Designing a minibinder for a Bordetella DUF1508 domain-containing protein

How can a small protein cover a surface where greasy side chains lie among charged groups and exposed backbone? This site on a Bordetella DUF1508 domain-containing protein spans helix, strand and loop, and a binder must bury its nonpolar parts without leaving polar groups short of partners.

Target sequence: MTANTWDFRVQRPTGQDGDWRISYLLVGPDGNEQRIDIQQHYPAAQTAIDEATRLAQIQIADLNGTAPELQAPDSREAPFDQHTRF

Starting minibinder: SAEEISAEDLTEEELEELVEIAEEAAEAGENVAEATFRGNTVFVVKMSDGTYEIFVFKNGKWSALKYTPPASG

Folding the sequences together gives this model.
Amino acid sequence: MTANTWDFRVQRPTGQDGDWRISYLLVGPDGNEQRIDIQQHYPAAQTAIDEATRLAQIQIADLNGTAPELQAPDSREAPFDQHTRF
Amino acid sequence: SAEEISAEDLTEEELEELVEIAEEAAEAGENVAEATFRGNTVFVVKMSDGTYEIFVFKNGKWSALKYTPPASG
């Protein structure tokens, strides 16, 4: 069984200096997409992009963390035997 | 983080194409255009001073490059 594999895609920011808006998509394991419109306005495009990315990463971590917990191998259980061999 | 601009993977041809894309968006009233180069999402923001900020999404992170096209004089 696979962990929940939610992913995200940041959308192109819109606006102008001093007033930027942005959205991101959540992409579910069965291909469903949910658009999240961030209602906050940002003073720069880079800020909007960084915040949308941060929020999306938090949300997908929460969505993935409520799955069976079979997370990426590098932060999962099992420091495997191979590293103890020397 | 955007400490060192790591969008140097963009070729000169790709940068010129991004400028053209950004100028077409600006004619339509949009300050940001989107492109995909080599499978990476790229946003290009036209700045009021005639420069462009280019953002490349790779491996879950954004890198940024400030590009100033050469003057034609």

All structures and binding effects here come from computation rather than measurement. Each candidate is made from the best design so far and compared with it. Substitutions are always in the binder, and target residues are identified as such.

1. Binder loop residue Gly29 has no steady target contact, while Phe43, on strand 2, rests against target Val10, Gln11, Arg12, Pro13 and Ile49. Could Gly29Glu with Phe43Tyr boost affinity? Prediction: No, binding likely falls sharply. No reliable pose emerges. The added hydroxyl may suit this partly nonpolar patch poorly, though losing glycine could also strain the loop.

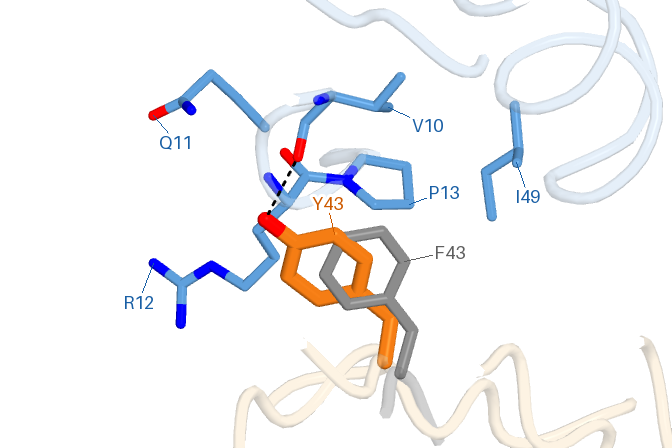
Phe43Tyr, with the old side chain gray and the new orange, beside target Val10, Gln11, Arg12, Pro13 and Ile49 in blue. Here and below, any dashes link polar atoms that lie close in one sampled model; a bond that most other predictions lack is treated as absent in the text.

2. Glu20Arg, in helix 1, and Ala35Val and Thr36Ile, in strand 1, replace residues without steady target contacts. Is this candidate better, worse or tied? Prediction: Better, and all three substitutions carry forward. None of the new residues engages the target, but binder Ser48 gains a hydrogen bond to target Asp17. Valine and isoleucine favor strands and may steady the sheet.

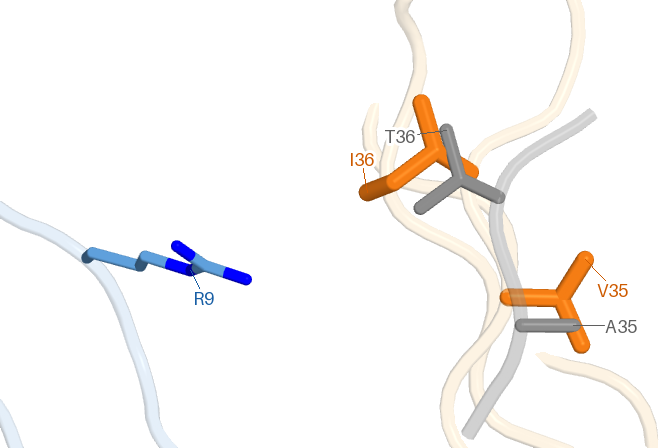
Thr36Ile and Ala35Val, shown with target Arg9.

3. Phe43Leu shrinks the side chain lying between target Val10, Pro13 and Ile49, and Phe57Asn removes a strand 3 ring that meets target Phe8. Is the pair affinity-enhancing, affinity-reducing or neutral? Prediction: Strongly affinity-reducing. Leu43 reaches only target Arg12, Asn57 has no steady partner, and the shifted binder loses its Glu30 salt bridge. Reduced aromatic packing is a likely cause.

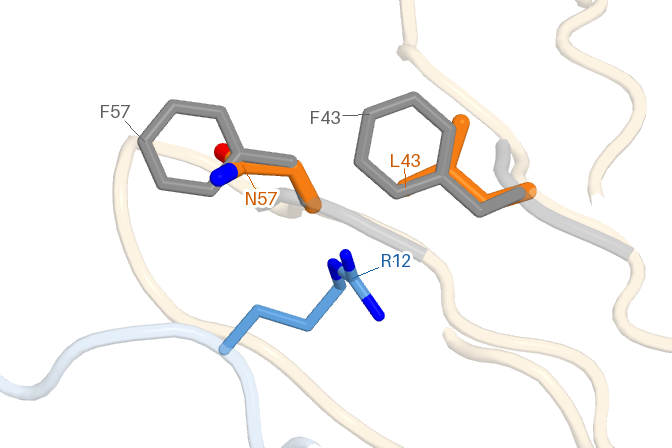
Phe43Leu and Phe57Asn in an overlay with target Arg12.

4. Assume Glu27Ala, in helix 1, and Ala71Pro, in the tail, are introduced where neither old residue holds the target. Does binding drop? Prediction: No, it stays about level. Neither new residue makes a lasting contact, and the candidate is set aside.

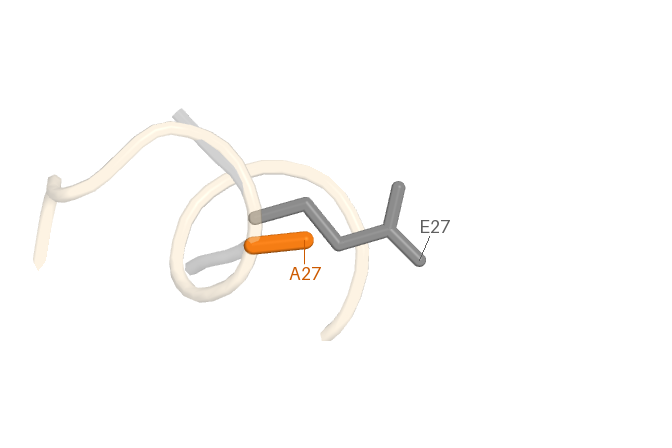
Glu27Ala, with no target residue near enough to draw.

5. Lys58Ser, on strand 3, is paired with Ala71Pro, again at positions without steady target contacts. Is this a gain, a loss or neutral for binding? Prediction: A large gain, and both substitutions carry forward. Neither new residue engages the target, and a shift in pose breaks the bond from binder Gly60's backbone to target Gln57. The contacts do not explain the gain. Candidate 4 hints that Ser58 matters more, without isolating it.

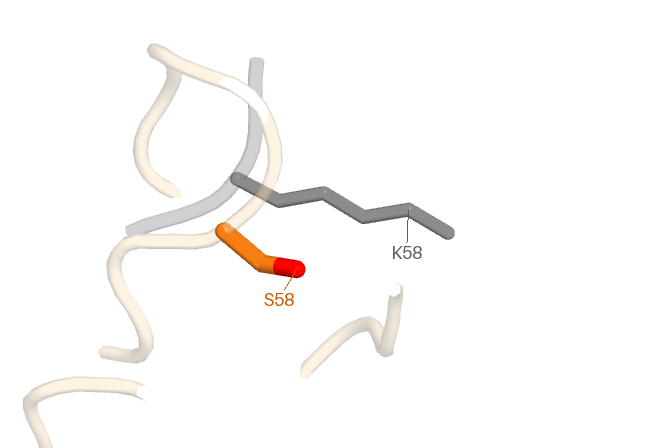
Lys58Ser, with no target residue in drawing range.

6. Phe43Trp enlarges the ring beside target Pro13, while Phe55Ile replaces a strand 3 ring covering target Ala45, Gln46 and Ile49. Could they strengthen binding? Prediction: No, they likely weaken it greatly. Trp43 keeps the old partners, but Ile55 retains only target Ile49, and binder Trp62 loses target Thr53. The altered shapes may unseat the sheet from the target helix.

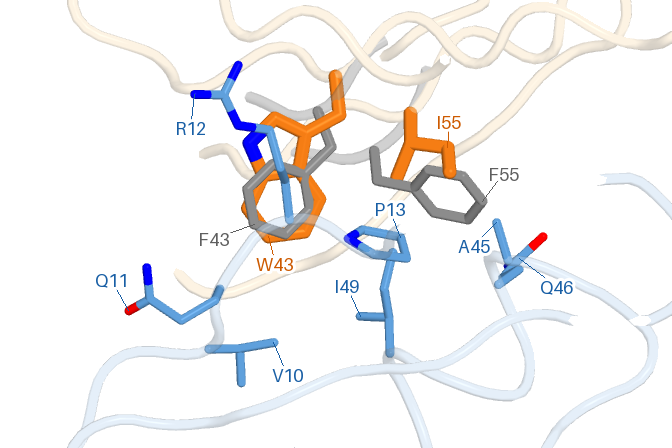
Phe43Trp and Phe55Ile with target Val10 through Pro13, Ala45, Gln46 and Ile49.

7. Binder loop residue Asn31 hydrogen-bonds to the backbone of target Gly15 and leans on target Trp20, while binder Val35 and Val56 lack steady target contacts. Is Asn31Ser with Val35Lys and Val56Glu better, worse or tied? Prediction: Far worse. Ser31 keeps both interactions, and the shifted binder regains its bond from Gly60 to target Gln57. Trading strand valines for charged residues may disturb the fold.

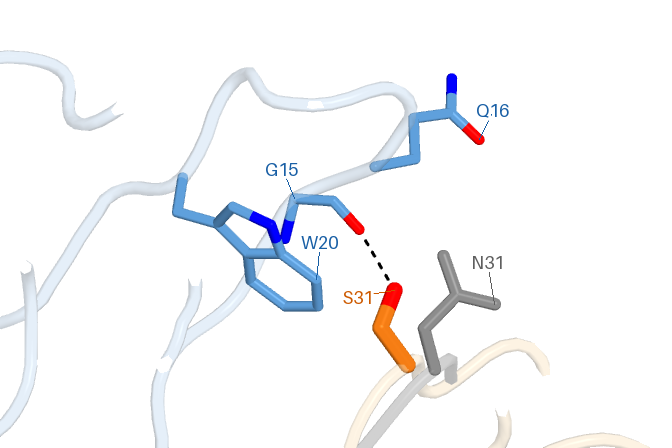
Asn31Ser with target Gly15, Gln16 and Trp20.

8. Binder Glu30 forms a salt bridge with target Arg12, which strand 1 residues Val32 and Glu34 also touch. Val32 additionally meets target Pro13 and Trp20. Do Glu30Pro, Val32Tyr and Glu34Gln enhance affinity, reduce it or leave it level? Prediction: They reduce it greatly. The binder docks differently, with all three positions disengaged. Lost negative charge and added bulk may both contribute.

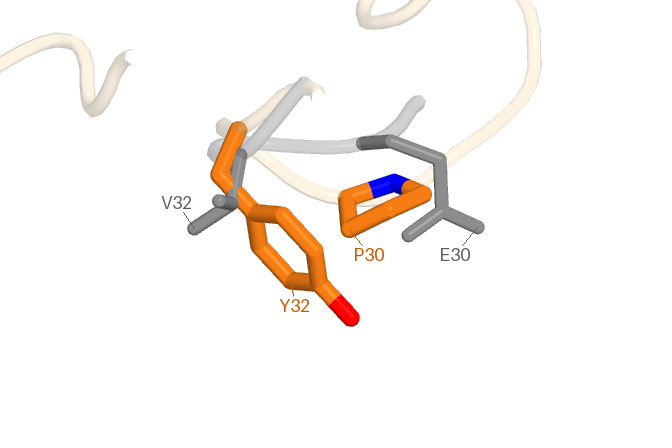
Val32Tyr and Glu30Pro in an overlay, with no target residue near enough to draw.

9. Assume Asn31Pro and Glu34Ala are introduced, the first beside target Gly15 and Trp20, the second against target Arg12. Does binding drop? Prediction: Yes, it drops. The pose shifts and both positions keep their packing, but the bond to target Gly15 disappears. Proline cannot donate a hydrogen bond, which may account for part of the loss.

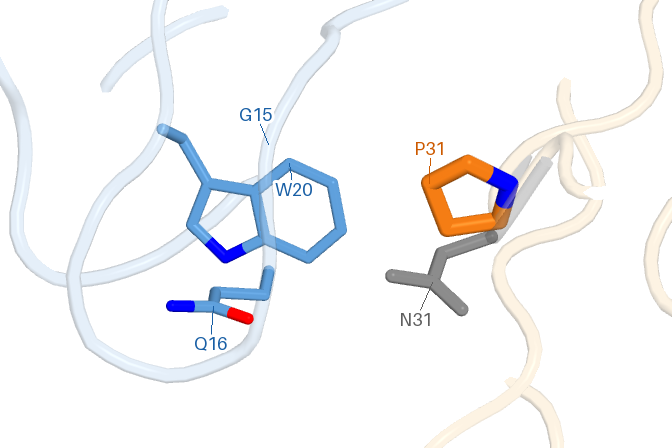
Asn31Pro with target Gly15, Gln16 and Trp20.

10. Asn31Pro and Phe43Tyr alter contacts with the target loop, and Met47Gly removes a strand 2 side chain that grazes target Asp17. Gain, loss or neutral? Prediction: A large loss. In a different pose, Pro31 and Gly47 lack steady contacts and Tyr43 meets only target Arg12. Changed backbone flexibility may compound a poorer ring fit.

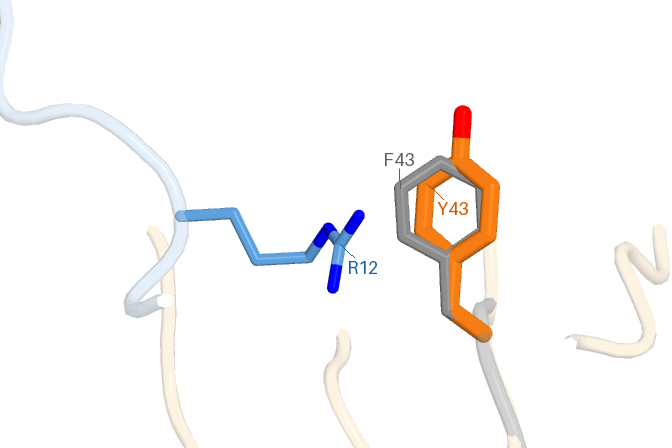
Phe43Tyr in an overlay with target Arg12.

11. Phe43Tyr adds a hydroxyl to the ring beside target Val10 and Ile49, and Glu53Tyr replaces a strand 3 residue that skims target Ala45 and Gln46. Could they boost affinity? Prediction: No, it likely falls steeply. The complex has no dependable pose. Every Tyr43 candidate so far fares badly, which casts suspicion on the hydroxyl without proving it responsible.

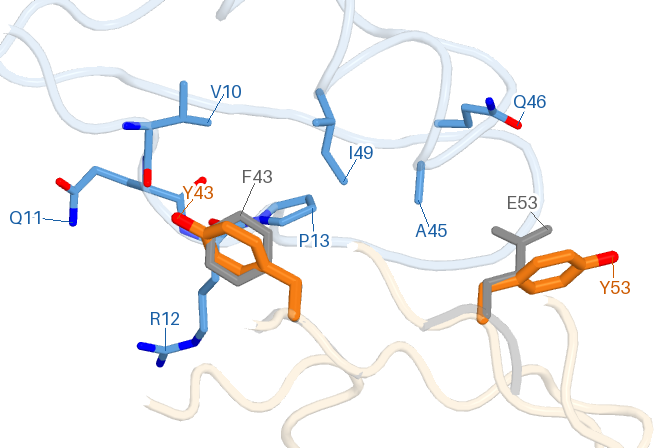
Phe43Tyr and Glu53Tyr, placed in the earlier pose, with target Val10 through Pro13, Ala45, Gln46 and Ile49.

12. Binder Glu30 and Phe43 both contact target Arg12, while Phe57 now only brushes target Phe8. Is Glu30Phe with Phe43Arg and Phe57Met better, worse or tied? Prediction: Far worse. No convincing pose is found. Removing an acid and adding a positive charge near the target's arginine plausibly causes repulsion.

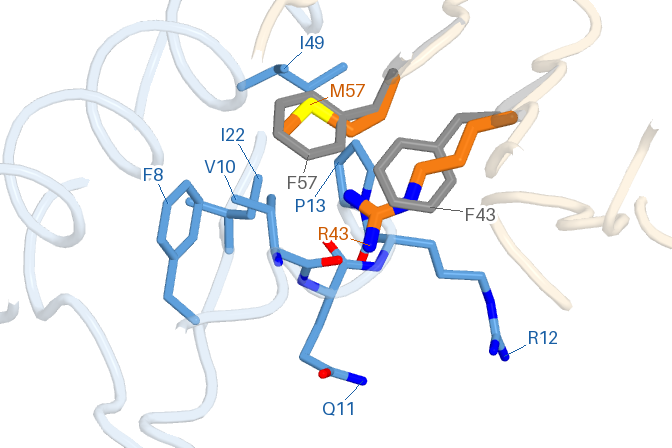
Phe43Arg and Phe57Met, placed in the earlier pose, with target residues including Phe8, Arg12 and Ile49.

13. Glu30Gln, Phe43Asn and Glu53Asn put amides in place of the salt bridge to target Arg12, the ring against target Pro13 and a faint contact with the target helix. Affinity-enhancing, affinity-reducing or neutral? Prediction: Strongly affinity-reducing. In a new pose, Gln30 is disengaged, Asn43 hydrogen-bonds to target Arg12, and Asn53 bonds to target Asp17 and touches target Trp20. These contacts apparently cannot replace those lost.

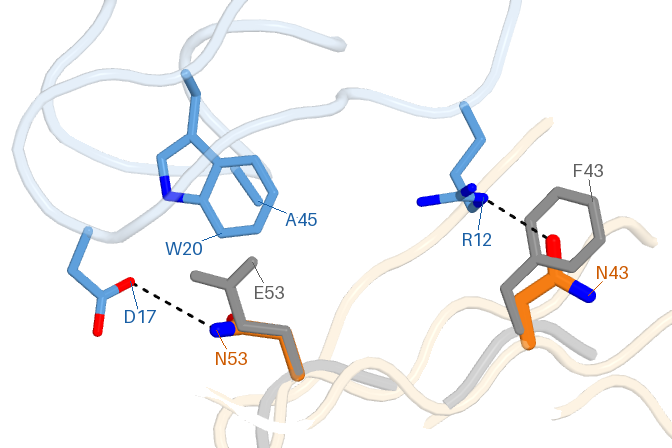
Phe43Asn and Glu53Asn in an overlay with target Arg12, Asp17, Trp20 and Ala45.

14. Binder loop residue Ser48 bonds to target Asp17. Trp62, on strand 4, covers target Val10, Ile49 and Thr53 and hydrogen-bonds to the last. With Ser48Asn and Trp62Leu, does binding drop? Prediction: Yes, sharply. Asn48 loses the bond, and Leu62 keeps only packing against target Thr53. Binder Phe57 moves onto target Val10 and Ile49, but seemingly cannot make up for the broad indole and the lost bonds.

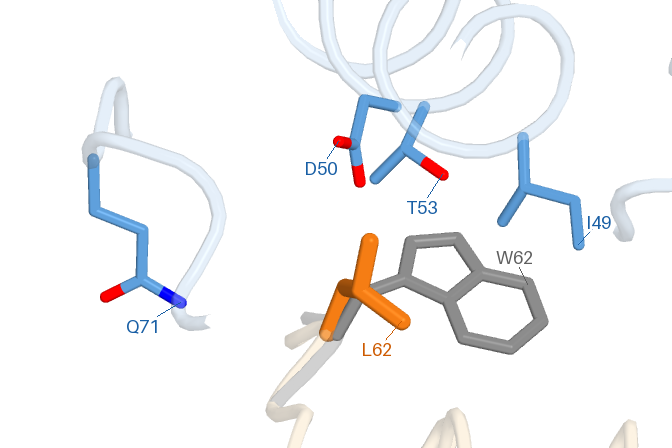
Trp62Leu in an overlay with target Ile49, Asp50, Thr53 and Gln71.

15. Binder Val32 and Val45 both touch target Trp20, Val45 also meets target Ala45, and Gly60 grazes target Gln57. Are Val32Ile, Val45Met and Gly60Tyr together a gain, a loss or neutral? Prediction: A large loss. Met45 keeps its partners and Tyr60 reaches target Phe8, but binder Ile32 and Asn31 leave target Trp20, and Ser48 loses its bond. The extra bulk may pry the binder off the target loop.

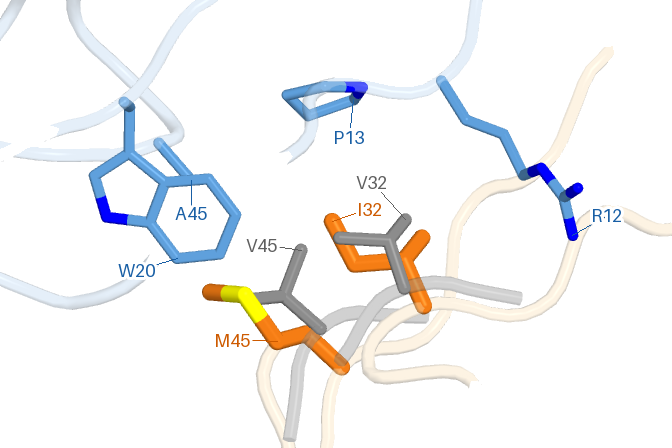
Val32Ile and Val45Met with target Arg12, Pro13, Trp20 and Ala45.

16. Asn31Asp changes the partner of target Gly15 and Trp20, and Gly39Asn changes a loop residue without steady target contact. Could they improve binding? Prediction: No, it likely weakens greatly. The pose shifts, with Asp31 only brushing target Gly15 and Asn39 unengaged. Aspartate's charged side chain cannot donate to a backbone carbonyl, a possible cause alongside the lost glycine.

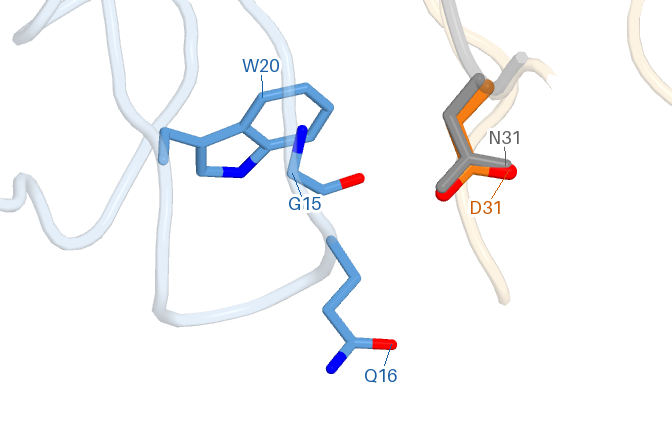
Asn31Asp with target Gly15, Gln16 and Trp20.

17. Ser58Lys and Pro71Ser replace strand 3 and tail residues that make no lasting target contact. Better, worse or tied? Prediction: Far worse. Neither new residue engages the target, although the pose shifts and binder Gly60 again bonds to target Gln57. This mirrors candidate 5 and suggests an indirect effect on how the binder sits.

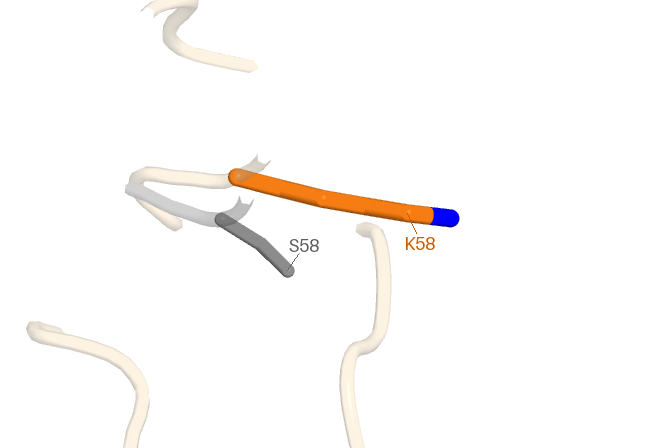
Ser58Lys, with no target residue close enough to show.

18. Glu34Leu and Phe43Glu replace two residues lying against target Arg12, and Phe57Leu replaces one that skims target Phe8. Do they enhance affinity, reduce it or leave it level? Prediction: They reduce it. In a different pose, Glu43 forms a salt bridge with target Arg12 and neither leucine holds a contact. The charge pair may partly offset the lost packing.

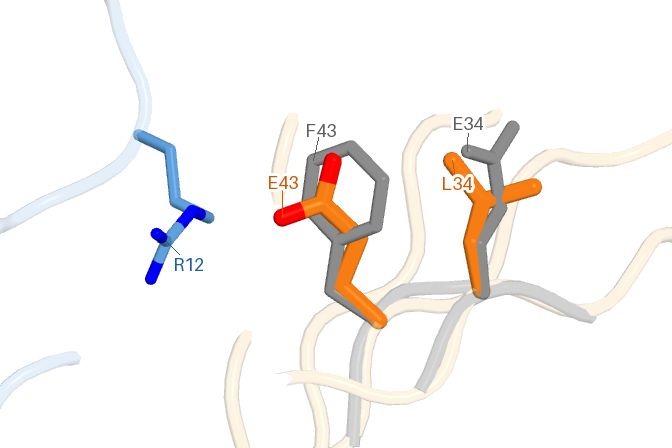
Phe43Glu and Glu34Leu in an overlay with target Arg12.

19. Assume Phe43Ala, Ser48Asn and Phe55Tyr are introduced, altering the ring against target Pro13, the bond to target Asp17 and the ring on the target helix. Does binding drop? Prediction: Yes, steeply. No trustworthy pose remains to inspect, but removing one ring and making another more polar may undermine the nonpolar center of the interface.

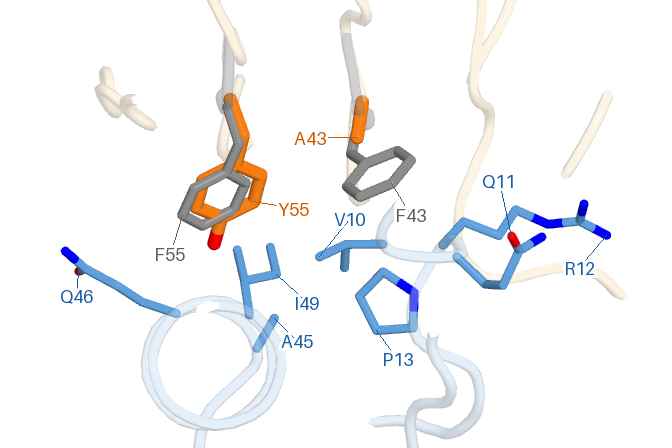
Phe55Tyr and Phe43Ala, placed in the earlier pose, with target Val10 through Pro13, Ala45, Gln46 and Ile49.

The best design overall is candidate 5, carrying Glu20Arg, Ala35Val, Thr36Ile, Lys58Ser and Ala71Pro. It is predicted to bind far better than the start, with a confidently modelled interface.

Final sequence: SAEEISAEDLTEEELEELVRIAEEAAEAGENVAEVIFRGNTVFVVKMSDGTYEIFVFSNGKWSALKYTPPPSG

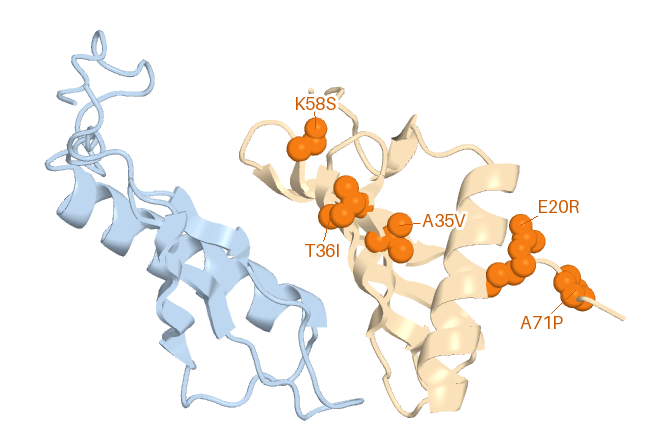
The final complex, with the target pale blue, the binder pale orange and side chains that differ from the start as orange spheres.

The predictions favor an aromatic binder face around target Ile49: Phe43 reaching target Val10 through Pro13, Phe55 on the target helix, and Trp62 hydrogen-bonded to target Thr53. They favor compact Val32 and Val45 against target Trp20, acidic Glu30 and Glu34 beside target Arg12, and hydrogen-bonding Asn31 and Ser48 for target Gly15 and Asp17. Away from the contacts, they favor keeping the five retained substitutions, whose benefit appears indirect.

Because substitutions come in groups, each single-position preference is an inference. Within that limit, the predictions argue against replacing Phe43, shrinking the other two rings, enlarging the contact valines, removing the acids near target Arg12, or placing charges at binder positions 35 and 56.